Researcher: A loop tyrosine, flanked by acidic residues and lying near an exposed strand, marks this site on RuvC, the bacterial enzyme that cuts Holliday junctions.

The target sequence is: MILGIDPGVRKLGYALIKPDNTIVDAGILLQDQKSPTREDQFTRIIQIYDFFEKLIKKHKIQTMCMEKLFFTKFNQNNAEFVYGLRGTLMMLFLKHNIKIKELTPIEVKKYITGTGKAEKHLVQKMVMKIFGLQEMPEYNDAADALAMAYIANKIK

The starting design, a 67-residue minibinder, is: SLRIFRFYSEDGWYVFELQDDSGREYTARVRIEGSDATVEFEGDPPRSSEADARAVEAARRLVLASD

Computed backbone of the complex, before any changes:
Amino acid sequence: MILGIDPGVRKLGYALIKPDNTIVDAGILLQDQKSPTREDQFTRIIQIYDFFEKLIKKHKIQTMCMEKLFFTKFNQNNAEFVYGLRGTLMMLFLKHNIKIKELTPIEVKKYITGTGKAEKHLVQKMVMKIFGLQEMPEYNDAADALAMAYIANKIK
Amino acid sequence: SLRIFRFYSEDGWYVFELQDDSGREYTARVRIEGSDATVEFEGDPPRSSEADARAVEAARRLVLASD
């Protein structure tokens, strides 16, 4: 199975798909606190780690795909959280012998729309169309993670 | 508006974790067998024919996505 992860400050999107693009488990892990403390961020990292460890134990995951960050404009606190979370997840998957693929935002846009300059909502709309979900706006939160999983499944 | 924040399949059921505009969370389990659909809710769902129909439609979209 292929796992896509789209880590953000408040939302972490994920999507687990089979090689035939069957959706097995997808959604978001939401930070619902408006102004989380540093301790809240540590607790969140643990909760995310535990969630994915359970997912790894339940399913045979061959590849995890995550967005590659070259540069970010997060404030310093949020940048430290996101990079720390990314490093934690990479170590978790590597220790379970799961291959890691990274895609830049430009590569995602190019693979899905044919241009690296596409707006994000167009990428999301096209991914939803690829999965036949475009008439169900309730799936929008998982769209970026579905994009990662879909592309990783195609590029071998 | 009703928000799906997680969806997965388990033992022939499609499972949706949902949140309404008031922040109430519940789970919808849908089994699809050809043209027939069975819907079961857990938690404190807004029970209605509309909620049932949306859960079935969501599950049928996941079936189509596997083709």

How do the two fit together?

Modeller: Every structure and outcome here is computed, so the comparisons reflect predicted interface quality and no measured affinity. The binder's first strand pairs with the target's strand through backbone hydrogen bonds to Val24, Ala26 and Ile28. Its helix lies against the target loop that carries Glu135, Met136, Glu138 and that tyrosine, Tyr139.

Researcher: The first mutant changes the binder's Arg3 to Pro in the strand and Arg61 to Asn in the helix. What happens?

Modeller: It is a large predicted gain, and both changes carry forward. Arg3 forms a salt bridge with target Asp141 but sits near the like-charged Lys11, whereas proline rests against target Leu29. Asn61 replaces a salt bridge to target Glu135 with a hydrogen bond. The binder also shifts, bringing its Leu2 against target Leu29 and Gln47 and into a backbone hydrogen bond with Leu30. The extended pairing may help, but neither change can be credited alone.

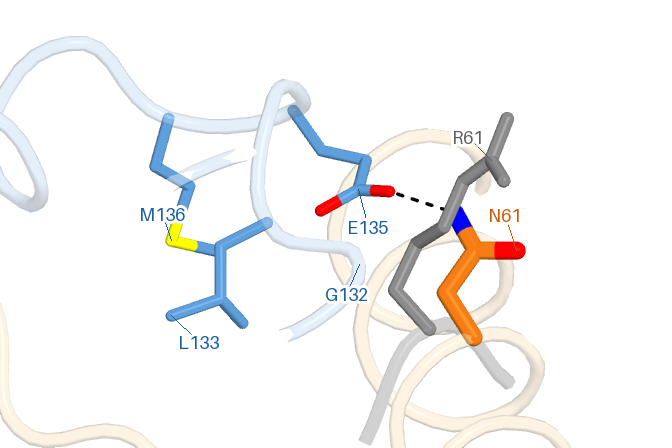
Arg61 to Asn near Glu135 and Met136, with the old side chain gray, the new one orange and target residues blue. Throughout, dashed lines are the polar contacts of just the one model drawn; only those that persist from model to model count as bonds in the text.

Researcher: What about Phe5 to Gln, Phe7 to Ile and Ser9 to Leu, all along the first strand?

Modeller: This mutant scores far below the best design so far and has no reliable placement. Phe5 normally touches target Ile28, Met136, Glu138 and Tyr139, Phe7 touches Ile23, Ala26 and Tyr139, and Ser9 pairs with the backbone of Val24. Losing both rings plausibly empties the space between the target's strand and loop.

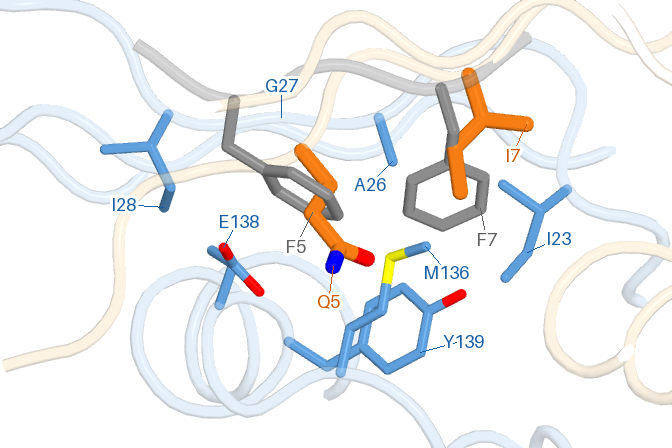
Phe7 to Ile and Phe5 to Gln, overlaid on the earlier pose, with target Ile23, Ile28 and Tyr139.

Researcher: And Phe5 to Met by itself?

Modeller: Predicted affinity is much lower, and the binder's position becomes uncertain. Methionine is hydrophobic too, but slimmer and more flexible. In this setting it may fail to span the gap from target Ile28 to Tyr139 as the ring does.

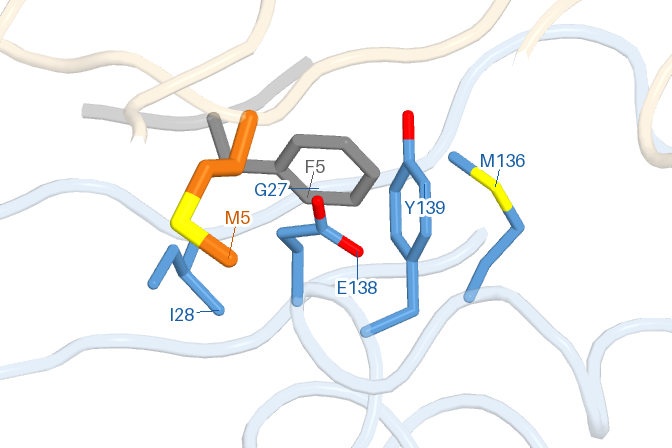
Phe5 to Met beside target Ile28, Met136 and Tyr139.

Researcher: How does the strand respond to Ile4 to Tyr, Arg6 to His and Tyr8 to Arg?

Modeller: With a large predicted loss. In the best design so far, Ile4 lies against target Lys11 and Ile28, and Tyr8 against Asp25. Arg6 forms a salt bridge with that aspartate, hydrogen bonds to target Tyr14 and leans on Phe51. The short, mostly neutral histidine is unlikely to do all that, though no dependable complex emerges to show which change matters.

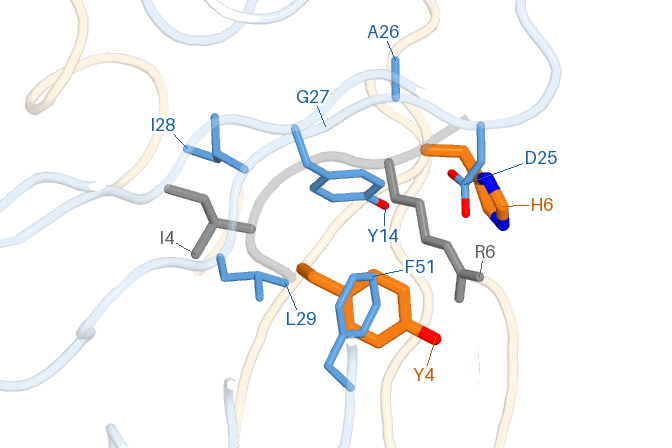
Arg6 to His and Ile4 to Tyr near target Tyr14, Asp25 and Ile28.

Researcher: Suppose the only change is Tyr8 to Lys.

Modeller: That is predicted to weaken binding sharply, leaving no clear docking arrangement. A positive charge beside target Asp25 looks attractive, but that aspartate already pairs with binder Arg6. The tyrosine's broad face may be more useful, and tyrosine also tends to favor strands.

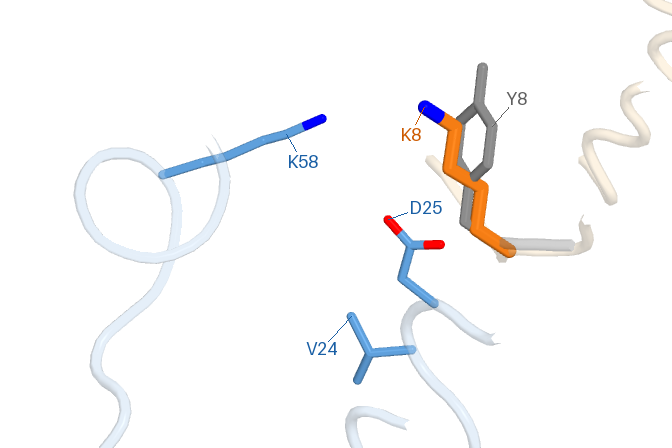
Tyr8 to Lys with target Val24, Asp25 and Lys58.

Researcher: What does Arg6 to Lys do?

Modeller: It scores far below the best design so far, with no trustworthy bound structure. Lysine keeps the charge but lacks arginine's flat, branched tip, which probably allows one side chain to engage target Asp25, Tyr14 and Phe51 together. Charge alone appears insufficient here.

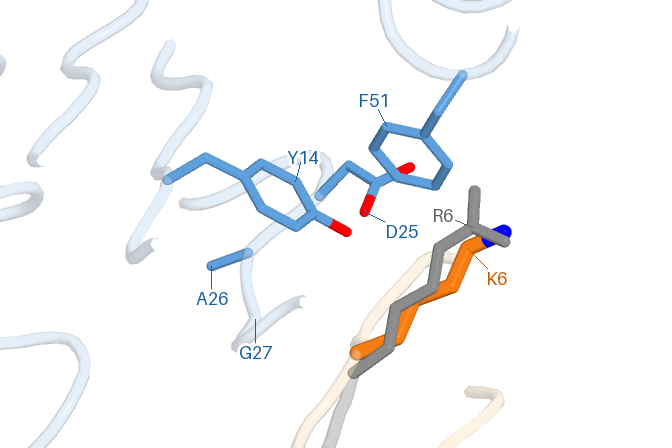
Arg6 to Lys, overlaid on the earlier pose, among target Tyr14, Asp25 and Phe51.

Researcher: How about Pro3 to Arg together with Phe5 to Met?

Modeller: The pair is predicted to diminish binding greatly. Arg3 regains its salt bridge with target Asp141, at the price of approaching the positive Arg10 and Lys11. Met5 keeps the backbone bond to target Ile28 and touches Ile28 and Leu30, but gives up the ring's contacts with the loop. Binder Ile4 picks up target Glu138 and Tyr139, while Leu2 loses Leu29, Leu30 and Gln47. The new contacts apparently do not make up for those lost.

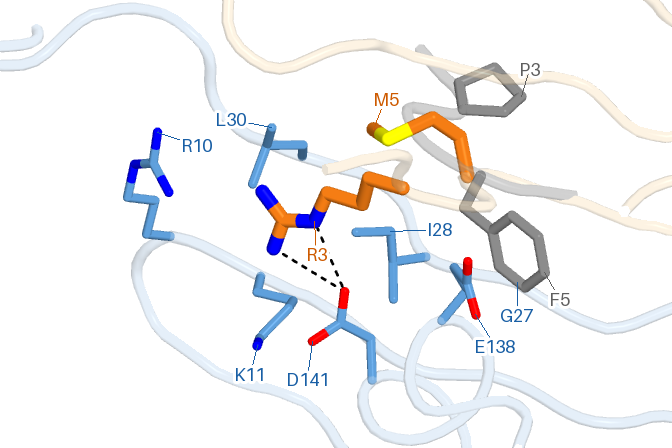
Phe5 to Met and Pro3 to Arg near target Lys11, Ile28, Leu30 and Asp141.

Researcher: Take Arg6 to Met, with Ala55 to Trp in the helix.

Modeller: Predicted affinity is far lower, and the binder finds no definite position. Methionine cannot reproduce arginine's polar bonds to target Asp25 and Tyr14. Ala55 only grazes target Met136, and tryptophan might crowd that spot, but its effect cannot be separated out.

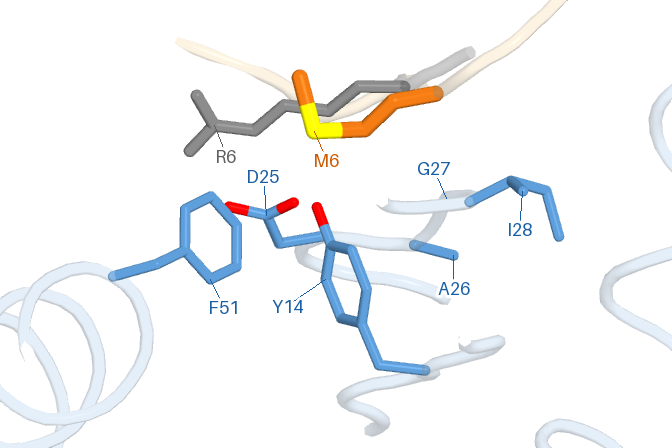
Arg6 to Met, overlaid on the earlier pose, facing target Tyr14, Asp25 and Phe51.

Researcher: What comes of Ile4 to Phe?

Modeller: A large predicted loss, without a convincing complex. Ile4 fits against target Lys11 and Ile28 while its backbone bonds to Ile28. Its branched shape suits a strand, and a longer, rigid ring may not fit the same space.

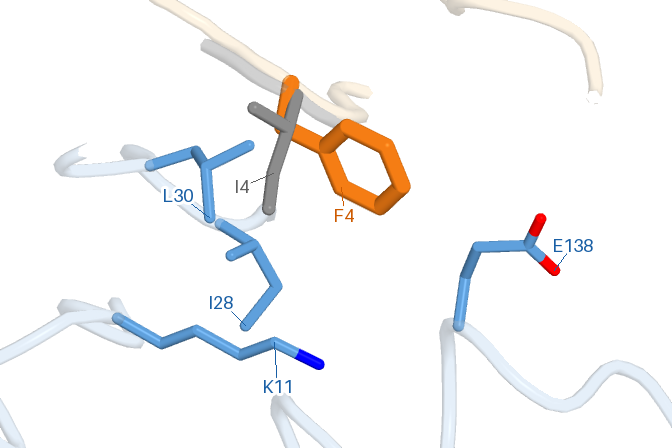
Ile4 to Phe beside target Lys11, Ile28 and Leu30.

Researcher: And Arg6 to Gly, with Ser66 to Arg at the end of the helix?

Modeller: Together they are predicted to weaken binding severely, and the docking is unresolved. Glycine removes the side chain that holds target Tyr14, Asp25 and Phe51, and may loosen the strand. Ser66 merely brushes target Thr22, so position 6 is the likelier cause.

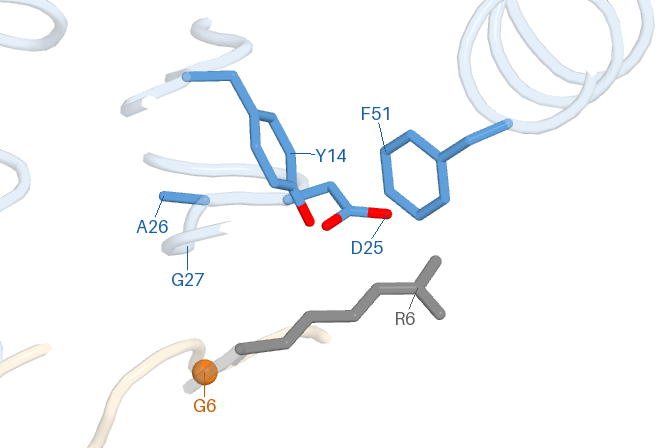
Arg6 to Gly, overlaid on the earlier pose, with target Tyr14, Asp25 and Phe51.

Researcher: Where do Phe5 to Tyr and Arg6 to Met leave the design?

Modeller: It scores far below the best design so far and cannot be placed with confidence. Methionine again forfeits the salt bridge to target Asp25. Tyrosine adds a hydroxyl near target Ile28 and Met136, which could be costly to bury, although this mutant does not test that separately.

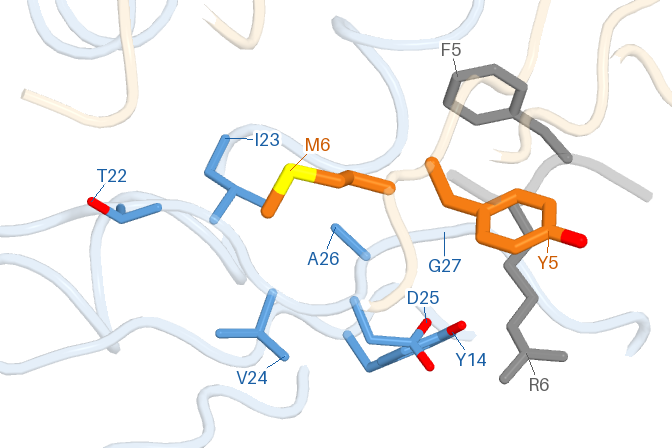
Phe5 to Tyr and Arg6 to Met, overlaid on the earlier pose, near target Tyr14, Asp25 and Ala26.

Researcher: Consider Phe7 to Lys in the strand and Glu57 to Asn in the helix.

Modeller: Predicted affinity is much lower, with no settled binding geometry. Asn57 should relieve repulsion from target Glu135, but lysine puts a charge where Phe7 meets target Ile23, Ala26 and Tyr139. Disturbing that hydrophobic patch probably outweighs any relief.

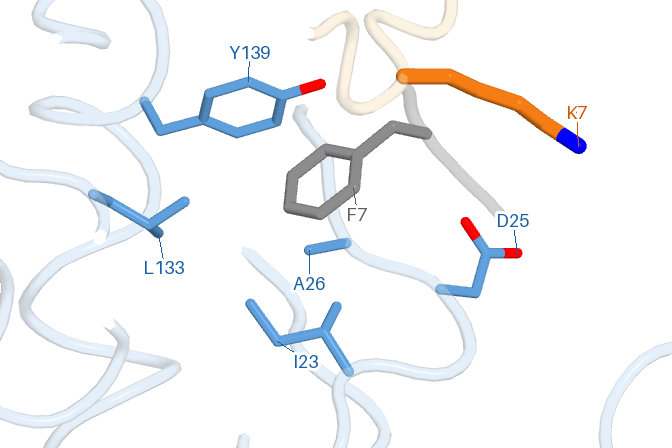
Phe7 to Lys among target Ile23, Ala26 and Tyr139.

Researcher: What about Leu2 to Met, at the start of the strand?

Modeller: It is predicted to diminish binding markedly, and no reliable complex appears. Leu2 nestles among target Leu29, Gln47, Ile48 and Phe51, with a backbone bond to Leu30. Branched leucine may hold this end of the strand more firmly than flexible methionine can.

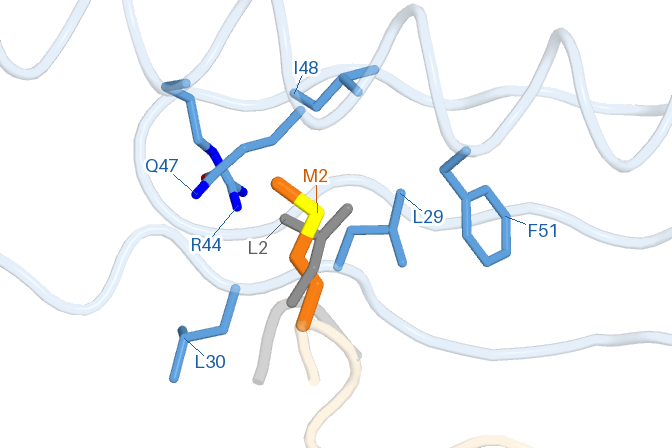
Leu2 to Met near target Leu29, Gln47, Ile48 and Phe51.

Researcher: And Arg54 to Ala in the helix?

Modeller: The predicted loss is large. Arg54 lies against target Met136, whereas alanine makes no lasting contact with the target. Binder Phe5, Phe16 and Leu18 lose Met136 as well, suggesting that arginine's long side chain helps keep that methionine in a hydrophobic cluster.

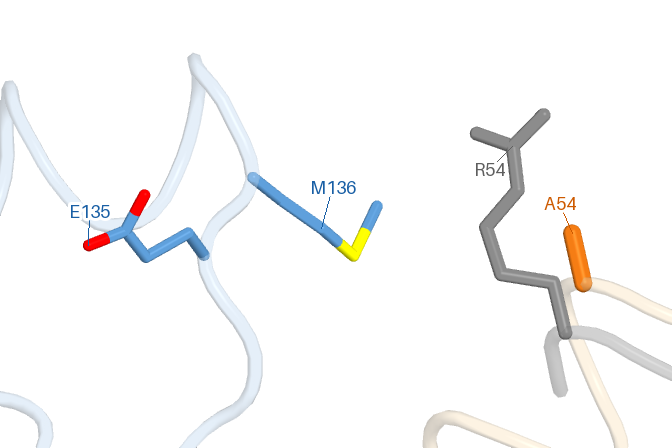
Arg54 to Ala beside target Glu135 and Met136.

Researcher: How do Leu2 to Tyr and Phe7 to Ser fare?

Modeller: They score far below the best design so far, with the binder's placement in doubt. Tyrosine may be too bulky for leucine's niche by target Leu29 and Phe51, and serine too small and polar to cover Ile23 and Tyr139. Either could explain the result.

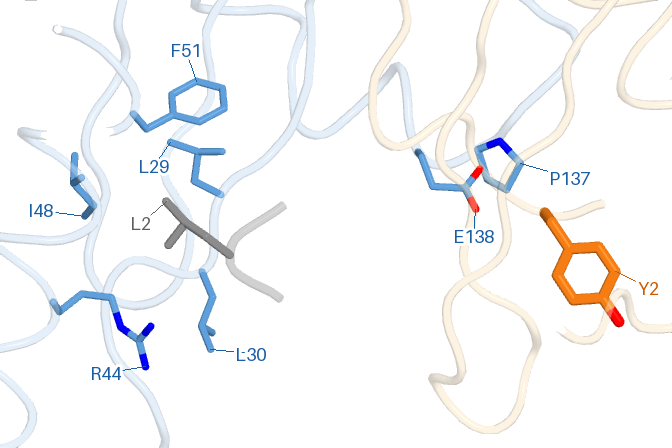
Leu2 to Tyr, overlaid on the earlier pose, with target Leu29, Ile48 and Phe51.

Researcher: What happens with Pro3 to Arg, Phe5 to Met and, in the helix, Ala58 to Phe?

Modeller: This combination is predicted to strengthen binding and becomes the best design so far. Ala58 touches only target Met136, while phenylalanine reaches Met136, Glu138 and Tyr139, and its backbone hydrogen bonds to Tyr139. The binder shifts, with Arg3 bridging to target Asp141 and Met5 resting on Ile28 and Leu30. Binder Ile4 gains target Glu138 and Tyr139, and Glu57 gains Met136, while Leu2 lets go of Leu29, Leu30 and Gln47.

The same changes at positions 3 and 5 give a large predicted loss without Phe58, so it makes the difference in this background. A ring from the helix seems to take over the loop contacts that Phe5 gives up.

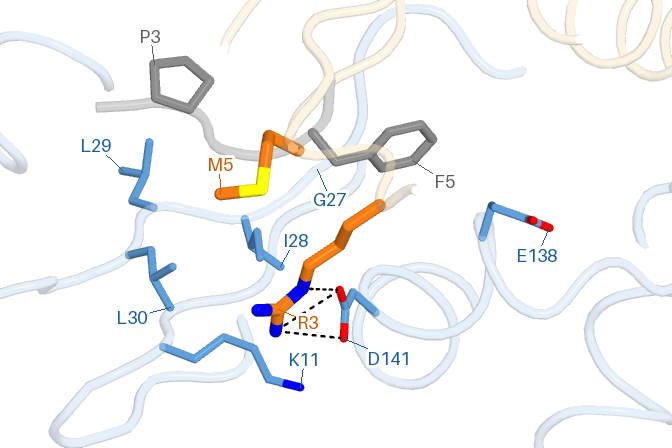
Phe5 to Met and Pro3 to Arg with target Lys11, Ile28, Leu30 and Asp141.

Researcher: From there, what about Arg6 to Phe, Phe7 to Asn and Glu57 to Phe?

Modeller: Predicted affinity is far lower, and the complex is poorly defined. Phe6 cannot make arginine's bonds to target Asp25 and Tyr14, and Asn7 offers a polar group to the hydrophobic patch at Ile23. What Phe57 does in place of glutamate beside target Met136 is unclear.

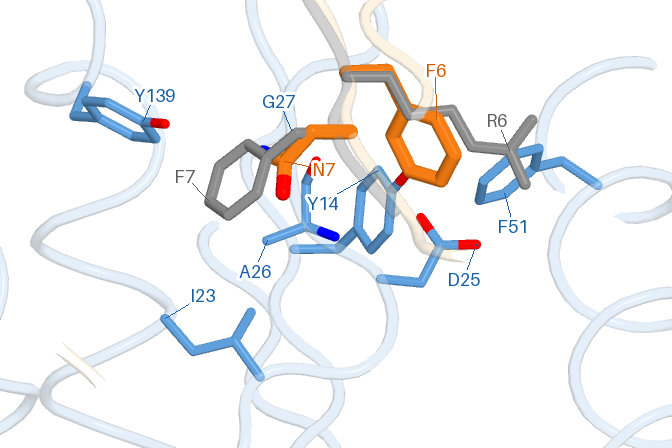
Phe7 to Asn and Arg6 to Phe, overlaid on the earlier pose, near target Tyr14, Ile23, Asp25 and Tyr139.

Researcher: And Asn61 to Lys in the helix?

Modeller: It is predicted to boost binding, so the change is kept. Asn61 touches target Leu133, Gln134, Met136 and Tyr139 and bonds to the backbone of Gln134. Lysine bonds instead to the backbone of target Glu135 and lies along Glu135 and Met136. Binder Leu62 gains Met136 as Glu57 loses it, Phe7 stops packing against target Ala26, and Phe58 loses its bond to Tyr139. A long, positive side chain may suit this acidic loop, though such mixed contact changes do not fully explain the gain.

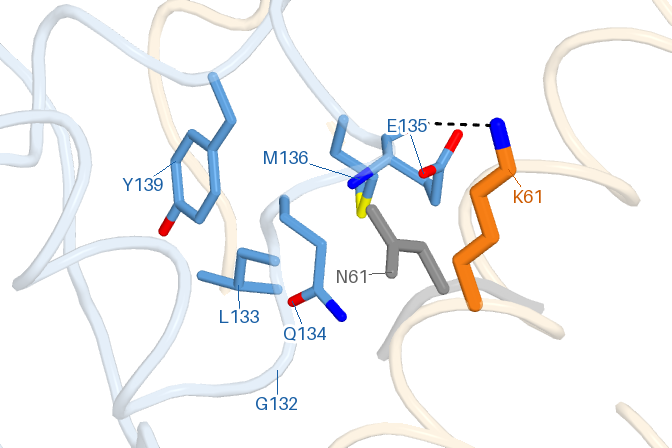
Asn61 to Lys beside target Gln134, Glu135 and Met136.

Researcher: What do Arg6 to Pro and Ala65 to Glu give?

Modeller: A large predicted loss, with no credible bound arrangement. Proline removes arginine's contacts with target Tyr14, Asp25 and Phe51 and may distort the middle of the paired strand. Ala65, late in the helix, sits against target Gly132, where glutamate may lack room.

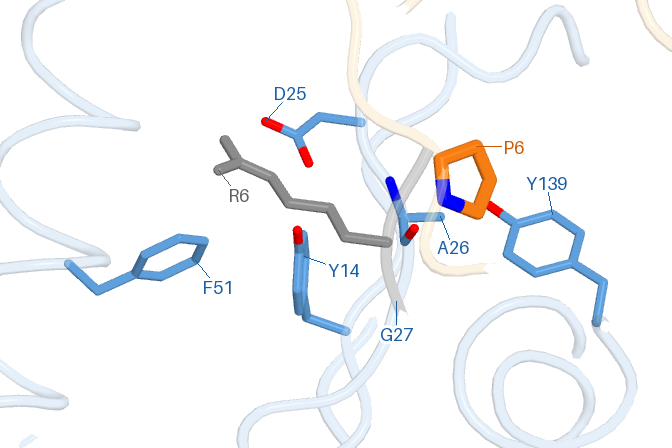
Arg6 to Pro, overlaid on the earlier pose, with target Tyr14, Asp25 and Phe51.

Researcher: Which design is best overall?

Modeller: The one that differs from the start by Phe5 to Met, Ala58 to Phe and Arg61 to Lys, with position 3 back to arginine. It scores far above the starting design, and its interface is predicted with confidence.

Its sequence is: SLRIMRFYSEDGWYVFELQDDSGREYTARVRIEGSDATVEFEGDPPRSSEADARAVEFARKLVLASD

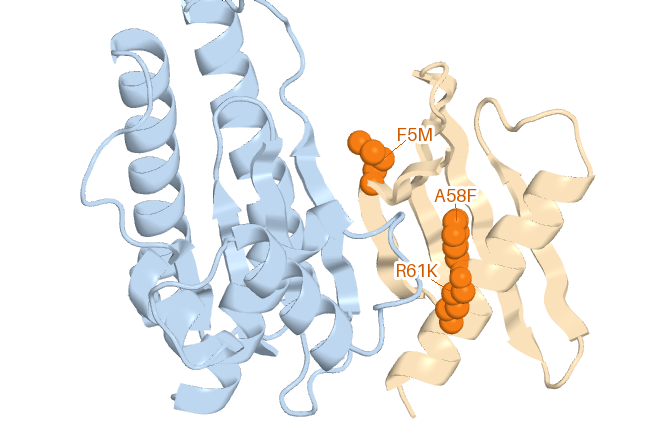
The whole final complex, with the target pale blue, the binder pale orange and side chains that differ from the start as orange spheres.

Researcher: So what does this target want from a binder?

Modeller: The predictions favor a strand that pairs with the backbone of target Ala26 and Ile28. On it, they favor arginine at 6 for target Asp25, Tyr14 and Phe51, phenylalanine at 7 for Ile23 and Tyr139, and tyrosine at 8 over Asp25. Binder Ile4 meets target Glu138 and Tyr139, and Arg3 pairs with Asp141.

The target loop around Met136 appears to need an aromatic ring, from either binder position 5 or position 58, and methionine at 5 is favored only alongside Phe58. Long, positive side chains on the helix complete the interface, with Arg54 at target Glu138 and Lys61 at Glu135.

The predictions argue against replacing Arg6, even with lysine, and against lysine at 8. Mutants that replace Phe7 also fare poorly, though always with other changes present. At least in the Pro3 background, avoid a ring at 4, methionine at 2 and alanine at 54. Above all, judge strand and helix changes together where they share the same patch of the target.